Researcher: The target is a ChrR-like cupin domain-containing protein: MELNADFNQRAVVHAAQLDWIPSPMPGVERRMLDRVGDEVARATSIVRYAPNSSFSPHVHTGGEEFLVLEGVFQDEQGDFPAGSYIRNPPESKHQPGSELGCTIFVKLWQFDLQDRTHVHIAPYNRSQQNIPERSGVLQTPLFQDDRESVRLERWQPGTIIDYQASGGLELLVLEGQFIEQGETFTQYSWLRLPIGATLSAQAGSTGCYCWVKEGHLRYVDLDQLPGSVPKTRNH

The starting binder is a nanobody, numbered sequentially along its chain: QWQLVESGGGLVQAGGSLRLSCTASGFTVSSNNMGWYRQTAGNEREWVAFIQTDGTTLYADSVKGRFTISRDNAKNTVYLQMNSLKPEDTAVYYCAAVRSIQEGASWGQGTPVTVSS

Predicted structure:
């Protein structure tokens, strides 16, 4: 399956307008944003777990990164309410569930396969920071390494955004809205911009709160997926 | 590559029984979540029965108490025992393997089951 699989192109999904699609796993539904692969895929999705969900232990062979959007995600390490940010690196294992149900924004098979760094950022121990040279924008850093940075950004009402992300840029709207290329992005609208693109946007009258990732599109490696067909390496 | 081959479908009278088999190659059934789905013409596939890697079984409400999923690790095979069959159980039955809760499935080609009244 290929969905928004050309990483040299702008991609947009207004996920709140999508139907929920049942996954092969009972009690799990998806709204897909991008996907490359079949049974194993590099994927970005919004995923909903039914109340009283409990699953057998499994391994995240290619790693799993997620933000809890609604409800409470649970595993043997504890409860992760809305706003929790988690990185489960390649080869990590856990037993997930959700007594109350939850909705998560999740990215699969997007790690360096040698990465072993676990991350858990709670929603309530955060501070906002000014970003140098970006007036009207506050950030909350979530993760950074040599490959990528992940943060939350709050854009004040009406703020003009003109930002070049040399390693690609990906956004998910959490609250409020912005306009980009004449298109309105509201809660759970998703935008991906290729390497070298400029984000030209304006925050709406109530501002915009969004999840932001950048730099990671330099490291898209589809050959690492099990059962993948090698691409022709013409440049 | 992962392959799944279903067998055991056919024609049966209402109230009868069938056992479906799904033999896997390229992977082990005990290391994967395994399931049975069914599909009627013009409809989406519906989940029927599921066995997780730890042996936990799950059933759709429409088949609880009538259908049993099991596996034989020595034969690398998953079974669906279908008892007390009804005409509404008529469908093409598919075996599926699922590595994790957020990944897609590997599918077999399906085996048709017809339950006559």
């Amino acid at each position: 399956m290929e969905l928004n699989a050309d990483f040299n192109q702008r991609a947009v999904v207004h996920a709140a307008q999508l139907d929920w699609i049942p996954s092969p796993m009972p009690g799990v539904e998806r709204r897909m944003l991008d996907r490359v692969g079949d049974e194993v895929a590099r994927a970005t999705s919004i995923v909903r777990y039914a109340p009283n969900s409990s699953f057998s232990p499994h391994v995240h062979t290619g790693g799993e990164e997620f933000l809890v959007l609604e409800g409470v995600f649970q595993d043997e390490q504890g409860d992760f309410p809305a706003g929790s940010y988690i990185r489960n690196p390649p080869e990590s294992k856990h037993q997930p569930g959700s007594e109350l149900g939850c909705t998560i924004f999740v990215k699969l098979w997007q790690f360096d396969l040698q990465d072993r760094t676990h991350v858990h950022i709670a929603p309530y121990n955060r501070s906002q920071q000014n970003i140098p040279e970006r007036s009207g924008v506050l950030q909350t850093p979530l993760f950074q390494d040599d490959r990528e940075s992940v943060r939350l950004e709050r854009w004040q009402p009406g703020t003009i955004i003109d930002y070049q992300a040399s390693g690609g840029l990906e956004l998910l709207v959490l609250e409020g809205q912005f306009i980009e290329q004449g298109e309105t992005f509201t809660q759970y609208s998703w935008l991906r911009l290729p390497i070298g693109a400029t984000l030209s946007a304006q925050a709406g009258s109530t501002g915009c709160y969004c999840w932001v990732k950048e730099g990671h599109l330099r490291y898209v490696d589809l050959d690492q997926l099990p059962g993948s067909v090698p691409k022709t390496r013409n440049h | 590559q992962w392959q799944l081959v279903e067998s055991g479908g056919g024609l049966v009278q209402a109230g009868g029984s069938l056992r479906l088999s799904c033999t896997a190659s390229g992977f082990t059934v005990s290391s994967n979540n395994m399931g049975w789905y069914r599909q009627t013409a013009g409809n989406e596939r519906e989940w029927v029965a599921f066995i997780q890697t730890d042996g936990t079984t799950l059933y759709a409400d429409s088949v609880k108490g009538r259908f049993t999923i099991s596996r034989d690790n020595a034969k690398n095979t998953v079974y669906l025992q279908m008892n007390s069959l009804k005409p509404e159980d008529t469908a093409v039955y598919y075996c599926a393997a699922v590595r994790s809760i957020q990944e897609g499935a590997s599918w077999g080609q399906g085996t048709p089951v017809t339950v006559s009244s």

Modeller: Every structure and binding outcome here comes from computation rather than experiment.

Researcher: Does p.Ala105Tyr, in the binder's CDR3 loop, cost us any binding?

Modeller: Yes, predicted binding falls. Ala105 rests against the target's Pro24, whereas the tyrosine variant cannot be placed reliably. A large ring may not fit there, and we keep alanine.

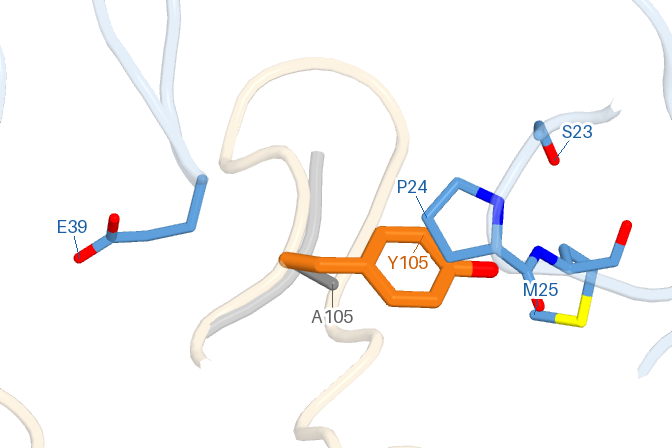
The p.Ala105Tyr swap is laid onto the earlier pose, with the old side chain gray, the new one orange, and target Ser23, Pro24, Met25 and Glu39 blue. Dashes in these pictures mark polar contacts in a single prediction; the text follows the consensus of the predictions, so the two can differ.

Researcher: I'm curious whether p.Gln102Phe, also in CDR3, leaves the target bound more firmly.

Modeller: No, less firmly in the prediction. Gln102 hydrogen-bonds to target Tyr49 and Glu64, and through its backbone to Arg30, while lying against Val47, Val106 and Leu108. Phenylalanine gives no trustworthy pose, perhaps because it adds bulk without those side-chain bonds.

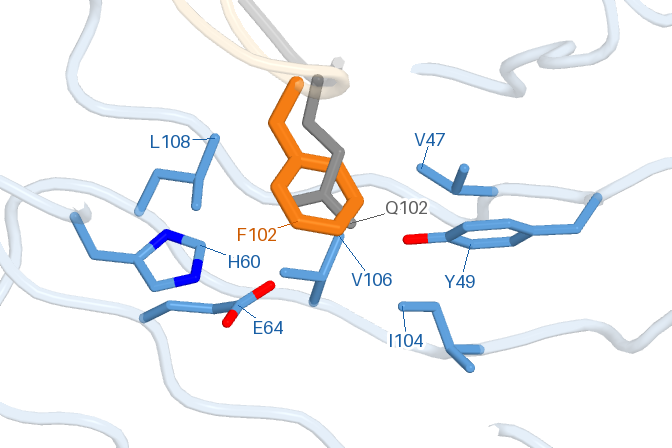
The p.Gln102Phe swap is shown with target Val47, Tyr49, Glu64, Val106 and Leu108.

Researcher: Could p.Gln102Ile boost affinity?

Modeller: No, it is expected to reduce binding, and the pose is again uncertain. Despite the target's nearby valines and leucine, a hydrophobic side chain apparently isn't enough. The starting sequence remains the working design.

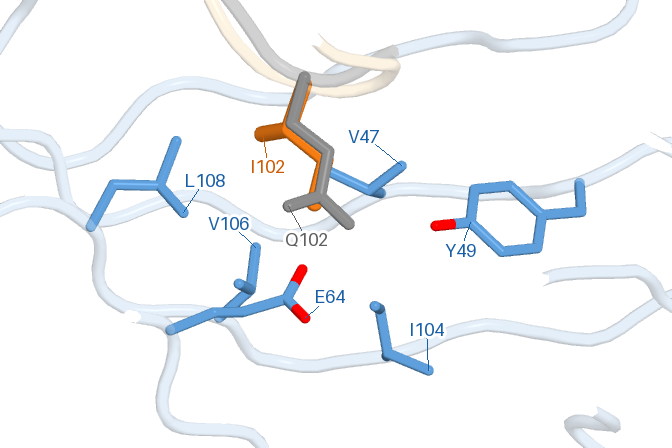
The p.Gln102Ile swap appears beside target Val47, Tyr49, Glu64 and Val106.

Researcher: Does p.Glu103Asp, next along CDR3, cost us anything?

Modeller: No, it gains predicted binding and enters the working design. Glu103 hydrogen-bonds to target Trp109. Aspartate, with the same charge but one carbon shorter, loses that bond and only grazes the target, including Arg30 and Arg35. Meanwhile, the backbone of binder Ile101 gains a hydrogen bond to target Ser23, so the shorter side chain may let the loop settle better.

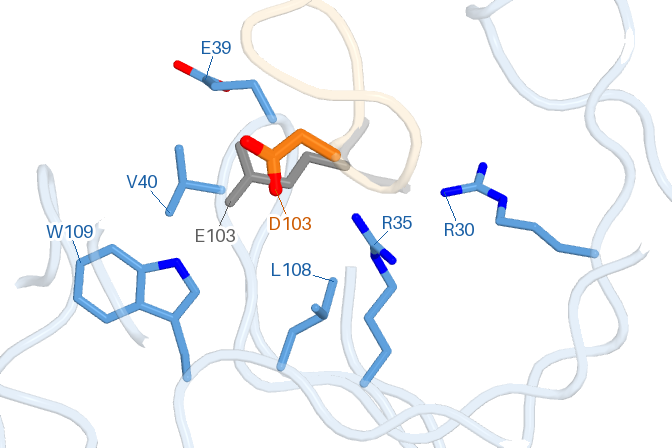
The p.Glu103Asp swap is shown with target Arg30, Arg35, Leu108 and Trp109.

Researcher: Is the target held more firmly with p.Gly104Lys?

Modeller: No, far less firmly, by prediction. Gly104 in CDR3 makes a backbone-to-backbone hydrogen bond with target Glu39, and the lysine variant has no dependable placement. The loop may need glycine's small size or flexibility, so glycine stays.

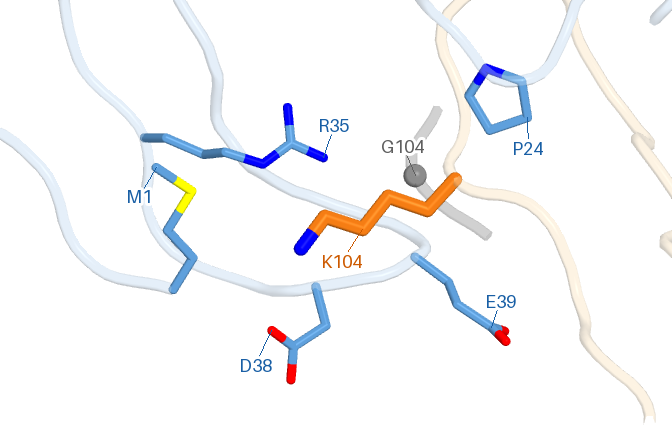
The p.Gly104Lys swap appears with target Pro24, Arg35, Asp38 and Glu39.

Researcher: Could p.Ile101Val together with p.Ala105Phe strengthen binding?

Modeller: No, modelled binding drops sharply, and neither is kept. Binder Ile101 nestles among target Met25, Val28, Tyr49, Phe55, His58 and Pro96, while binder Ala105 meets target Pro24. Valine could leave a gap and phenylalanine could crowd the proline, but with paired swaps and no reliable pose, the cause stays open.

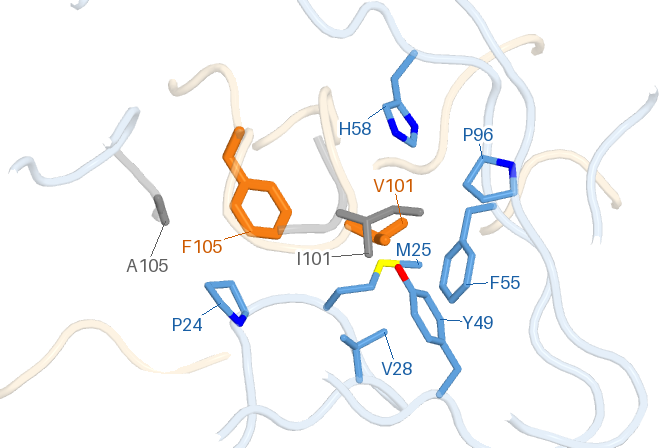
The p.Ile101Val and p.Ala105Phe swaps are shown with target Pro24, Met25, Tyr49, Phe55 and His58.

Researcher: Is there a cost to combining p.Asp103Lys and p.Ala105Leu?

Modeller: Yes, a large predicted loss, so the working design stands. Aspartate's light contacts and alanine's fit against target Pro24 give way to an unresolved pose. Lysine might be repelled by target Arg30 and Arg35, and leucine might be too bulky, but their effects can't be separated.

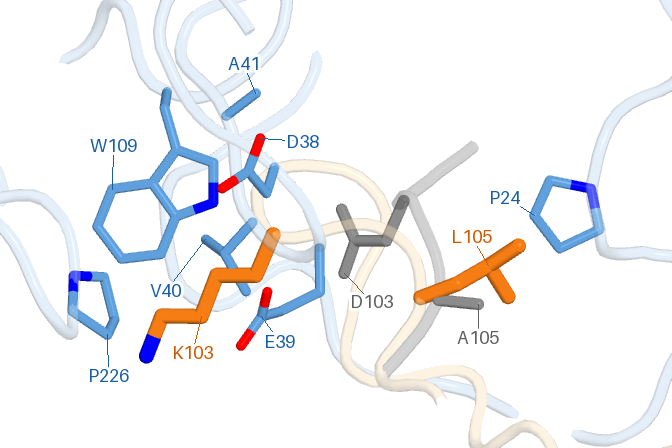
The p.Asp103Lys and p.Ala105Leu swaps are laid onto the earlier pose, near target Pro24, Asp38, Glu39 and Trp109.

Researcher: I'd like to know whether p.Asn33Asp in CDR1, with p.Gln102Gly in CDR3, gives a firmer hold.

Modeller: Yes, the computed hold is firmer, and both join the working design. Binder Asp33 keeps asparagine's contact with target Met25 and adds a hydrogen bond to Ser56. Glycine gives up glutamine's bonds to the target and only skims its surface.

Elsewhere, binder Asp103 gains a salt bridge to target Arg35, and binder Thr53 and Arg99 settle against target Ser56 and Glu39, respectively. Binder Gln52 loses its bonds to target Ser56, as does binder Ile101 with target Ser23. Glycine may free the loop to rearrange, though this variant alone credits neither swap.

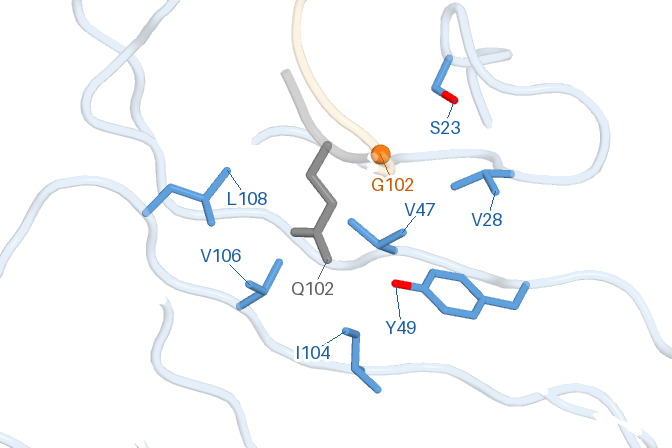
The p.Gln102Gly swap is shown with target Ser23, Val28, Val47 and Tyr49.

Researcher: Could p.Asp103Tyr raise affinity?

Modeller: No, predicted binding stays about level, and we retain aspartate. It now forms salt bridges with target Arg30 and Arg35. Tyrosine gives those up but keeps the backbone bond to Arg30 and the Leu108 contact, adding contact with target Val40 and a hydrogen bond to Trp109. Neighbouring contacts shift too. The gains seem to offset the losses, so negative charge isn't essential here.

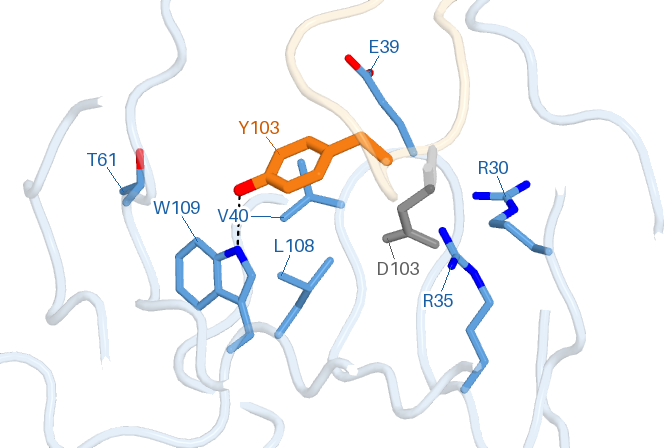
The p.Asp103Tyr swap appears with target Arg30, Arg35, Val40, Leu108 and Trp109.

Researcher: Do we give up any binding with p.Gly104Thr?

Modeller: Yes, the model predicts a loss. Glycine now brushes the target only lightly, whereas threonine presses against target Asp38 and Glu39 and bonds to the Glu39 backbone. However, binder Val98 and Arg99 lose contact with target Pro24 and Val40, respectively. The local gain may displace the rest of the loop, and glycine stays.

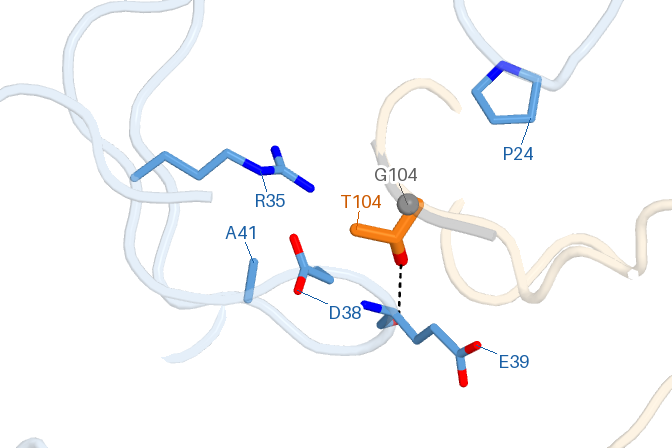
The p.Gly104Thr swap is shown with target Pro24, Asp38 and Glu39.

Researcher: Would the CDR3 pair p.Arg99Leu and p.Ile101Thr grip the target more firmly?

Modeller: No, the predicted grip is much weaker, and we keep neither. Leucine still touches target Glu39 but loses arginine's salt bridge to it and its contact with Val40. Threonine leaves isoleucine's largely hydrophobic surroundings and scarcely reaches target His58 and His60. The whole binder shifts, and either swap could be responsible.

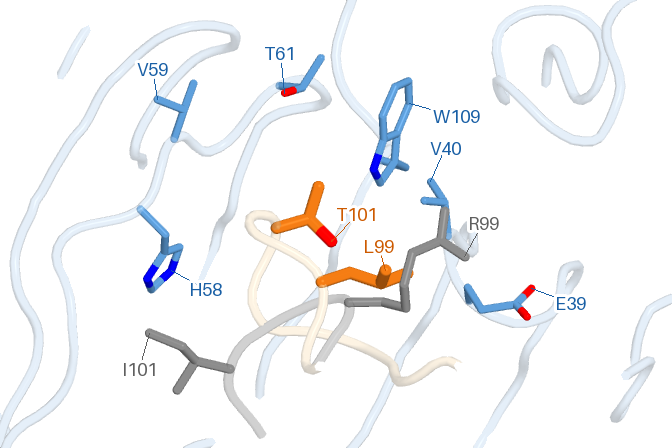
The p.Arg99Leu and p.Ile101Thr swaps are shown with the old binder laid onto the new pose, near target Glu39, Val40 and His58.

Researcher: Could p.Arg99Tyr alone boost binding?

Modeller: No, it greatly reduces computed binding. Tyrosine still lies against target Glu39 and Val40 and even hydrogen-bonds to their backbones, but the salt bridge is gone. That suggests the positive charge matters, and arginine stays.

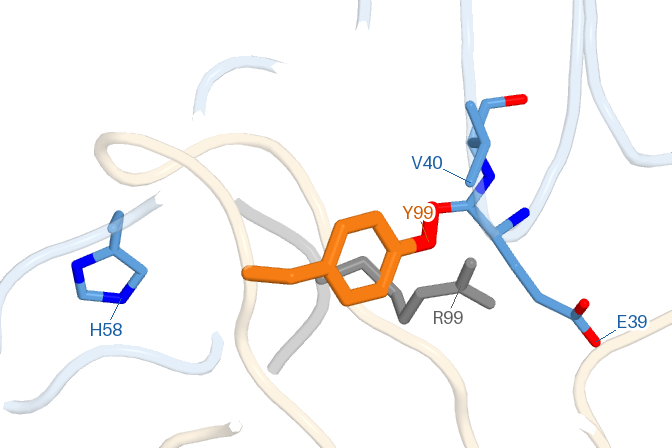
The p.Arg99Tyr swap appears with target Glu39, Val40 and His58.

Researcher: Does p.Thr53Ala, in CDR2, cost us anything?

Modeller: Yes, binding is predicted to weaken. Thr53 sits against target Ser56 and hydrogen-bonds to it through both backbone and side chain. Alanine preserves only the backbone bond, so threonine's hydroxyl and packing probably contribute. We keep threonine.

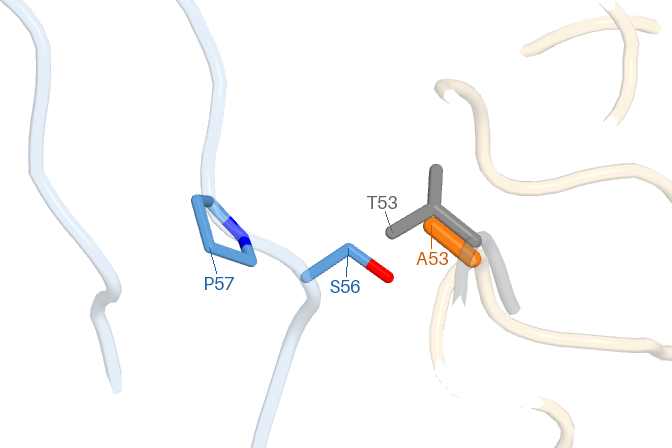
The p.Thr53Ala swap is shown with target Ser56 and Pro57.

Researcher: I'm curious whether p.Ile101His binds more firmly than the working design.

Modeller: Yes, more firmly in the model, and it becomes the working design. Histidine keeps the contacts with target His58 and Pro96 but drops Val28, Tyr49 and Phe55. The backbones of binder Gly102 and Asp103 gain hydrogen bonds to target Ser23 and Arg35, respectively, while binder Val98 and Ser106 lose some packing. Better backbone anchoring may outweigh the lost hydrophobic contact.

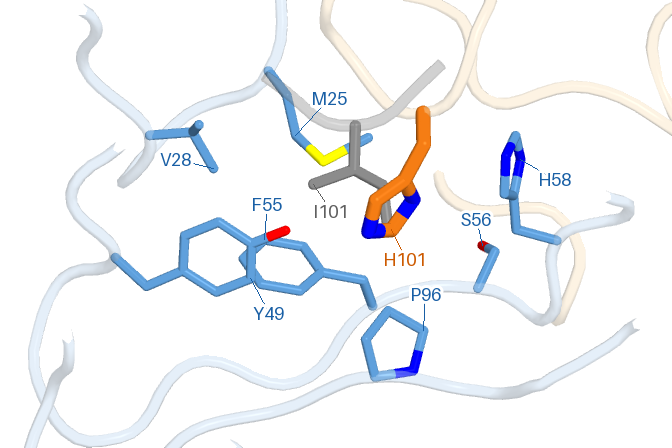
The p.Ile101His swap appears with target Val28, Tyr49, Phe55, His58 and Pro96.

Researcher: Could restoring glutamine with p.Gly102Gln improve affinity?

Modeller: No, expected affinity falls, so glycine stays. Glutamine regains its bonds to target Tyr49 and Glu64 and touches Val47, but glycine's backbone bond to Ser23 disappears. Binder Asp103 also loses its backbone bond to target Arg35 and its contact with Leu108. Glycine seems to help by letting the loop seat itself.

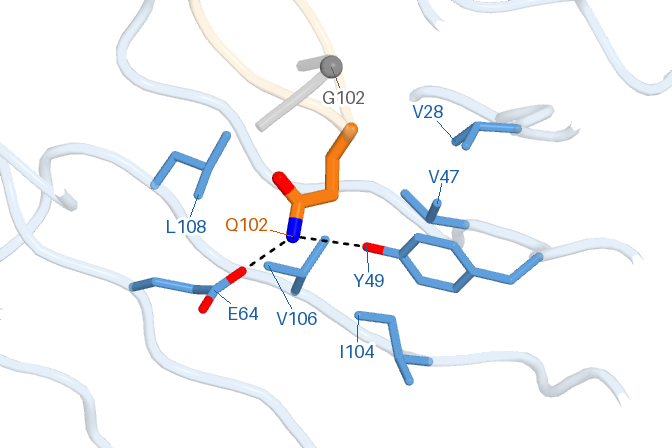
The p.Gly102Gln swap is shown with the old binder laid onto the new pose, beside target Val47, Tyr49, Glu64 and Leu108.

Researcher: Which design comes out best overall?

Modeller: The one carrying p.Asn33Asp, p.Ile101His, p.Gln102Gly and p.Glu103Asp. It is predicted to bind far better than the start, with a confidently modelled interface: QWQLVESGGGLVQAGGSLRLSCTASGFTVSSNDMGWYRQTAGNEREWVAFIQTDGTTLYADSVKGRFTISRDNAKNTVYLQMNSLKPEDTAVYYCAAVRSHGDGASWGQGTPVTVSS

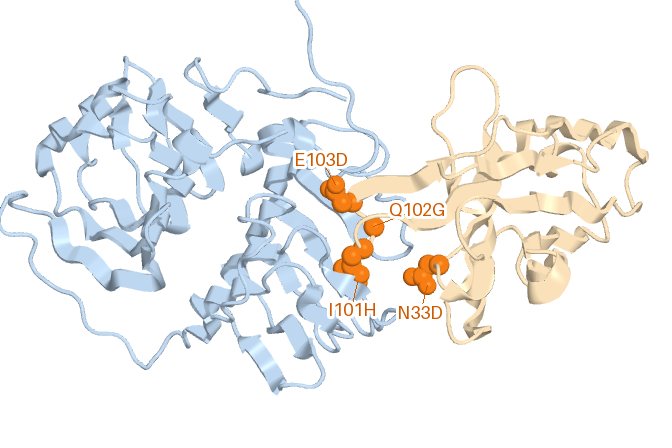
The whole final complex shows the target in pale blue, the binder in pale orange, and side chains that differ from the start as orange spheres.

Researcher: What does this target want from a binder?

Modeller: The predictions favor a CDR3 with positively charged Arg99 facing target Glu39, histidine at 101 against target His58 and Pro96, and small residues nearby: glycine at 102 and 104, and alanine at 105. Binder position 103 takes either aspartate, pairing with target Arg30 and Arg35, or tyrosine, with different contacts.

Outside that loop, they favor hydrogen-bonding partners for target Ser56: binder Thr53 and possibly Asp33, whose effect is never isolated. The binder's aromatic Tyr37, Trp47, Phe50 and Trp107 cover the target's Pro24 to Pro26 stretch, though no variant tests them.

The predictions argue against enlarging binder positions 102, 104 or 105, removing the charge at 99, or dropping the hydroxyl at 53. Extra contacts at one residue can come at the expense of the loop around it.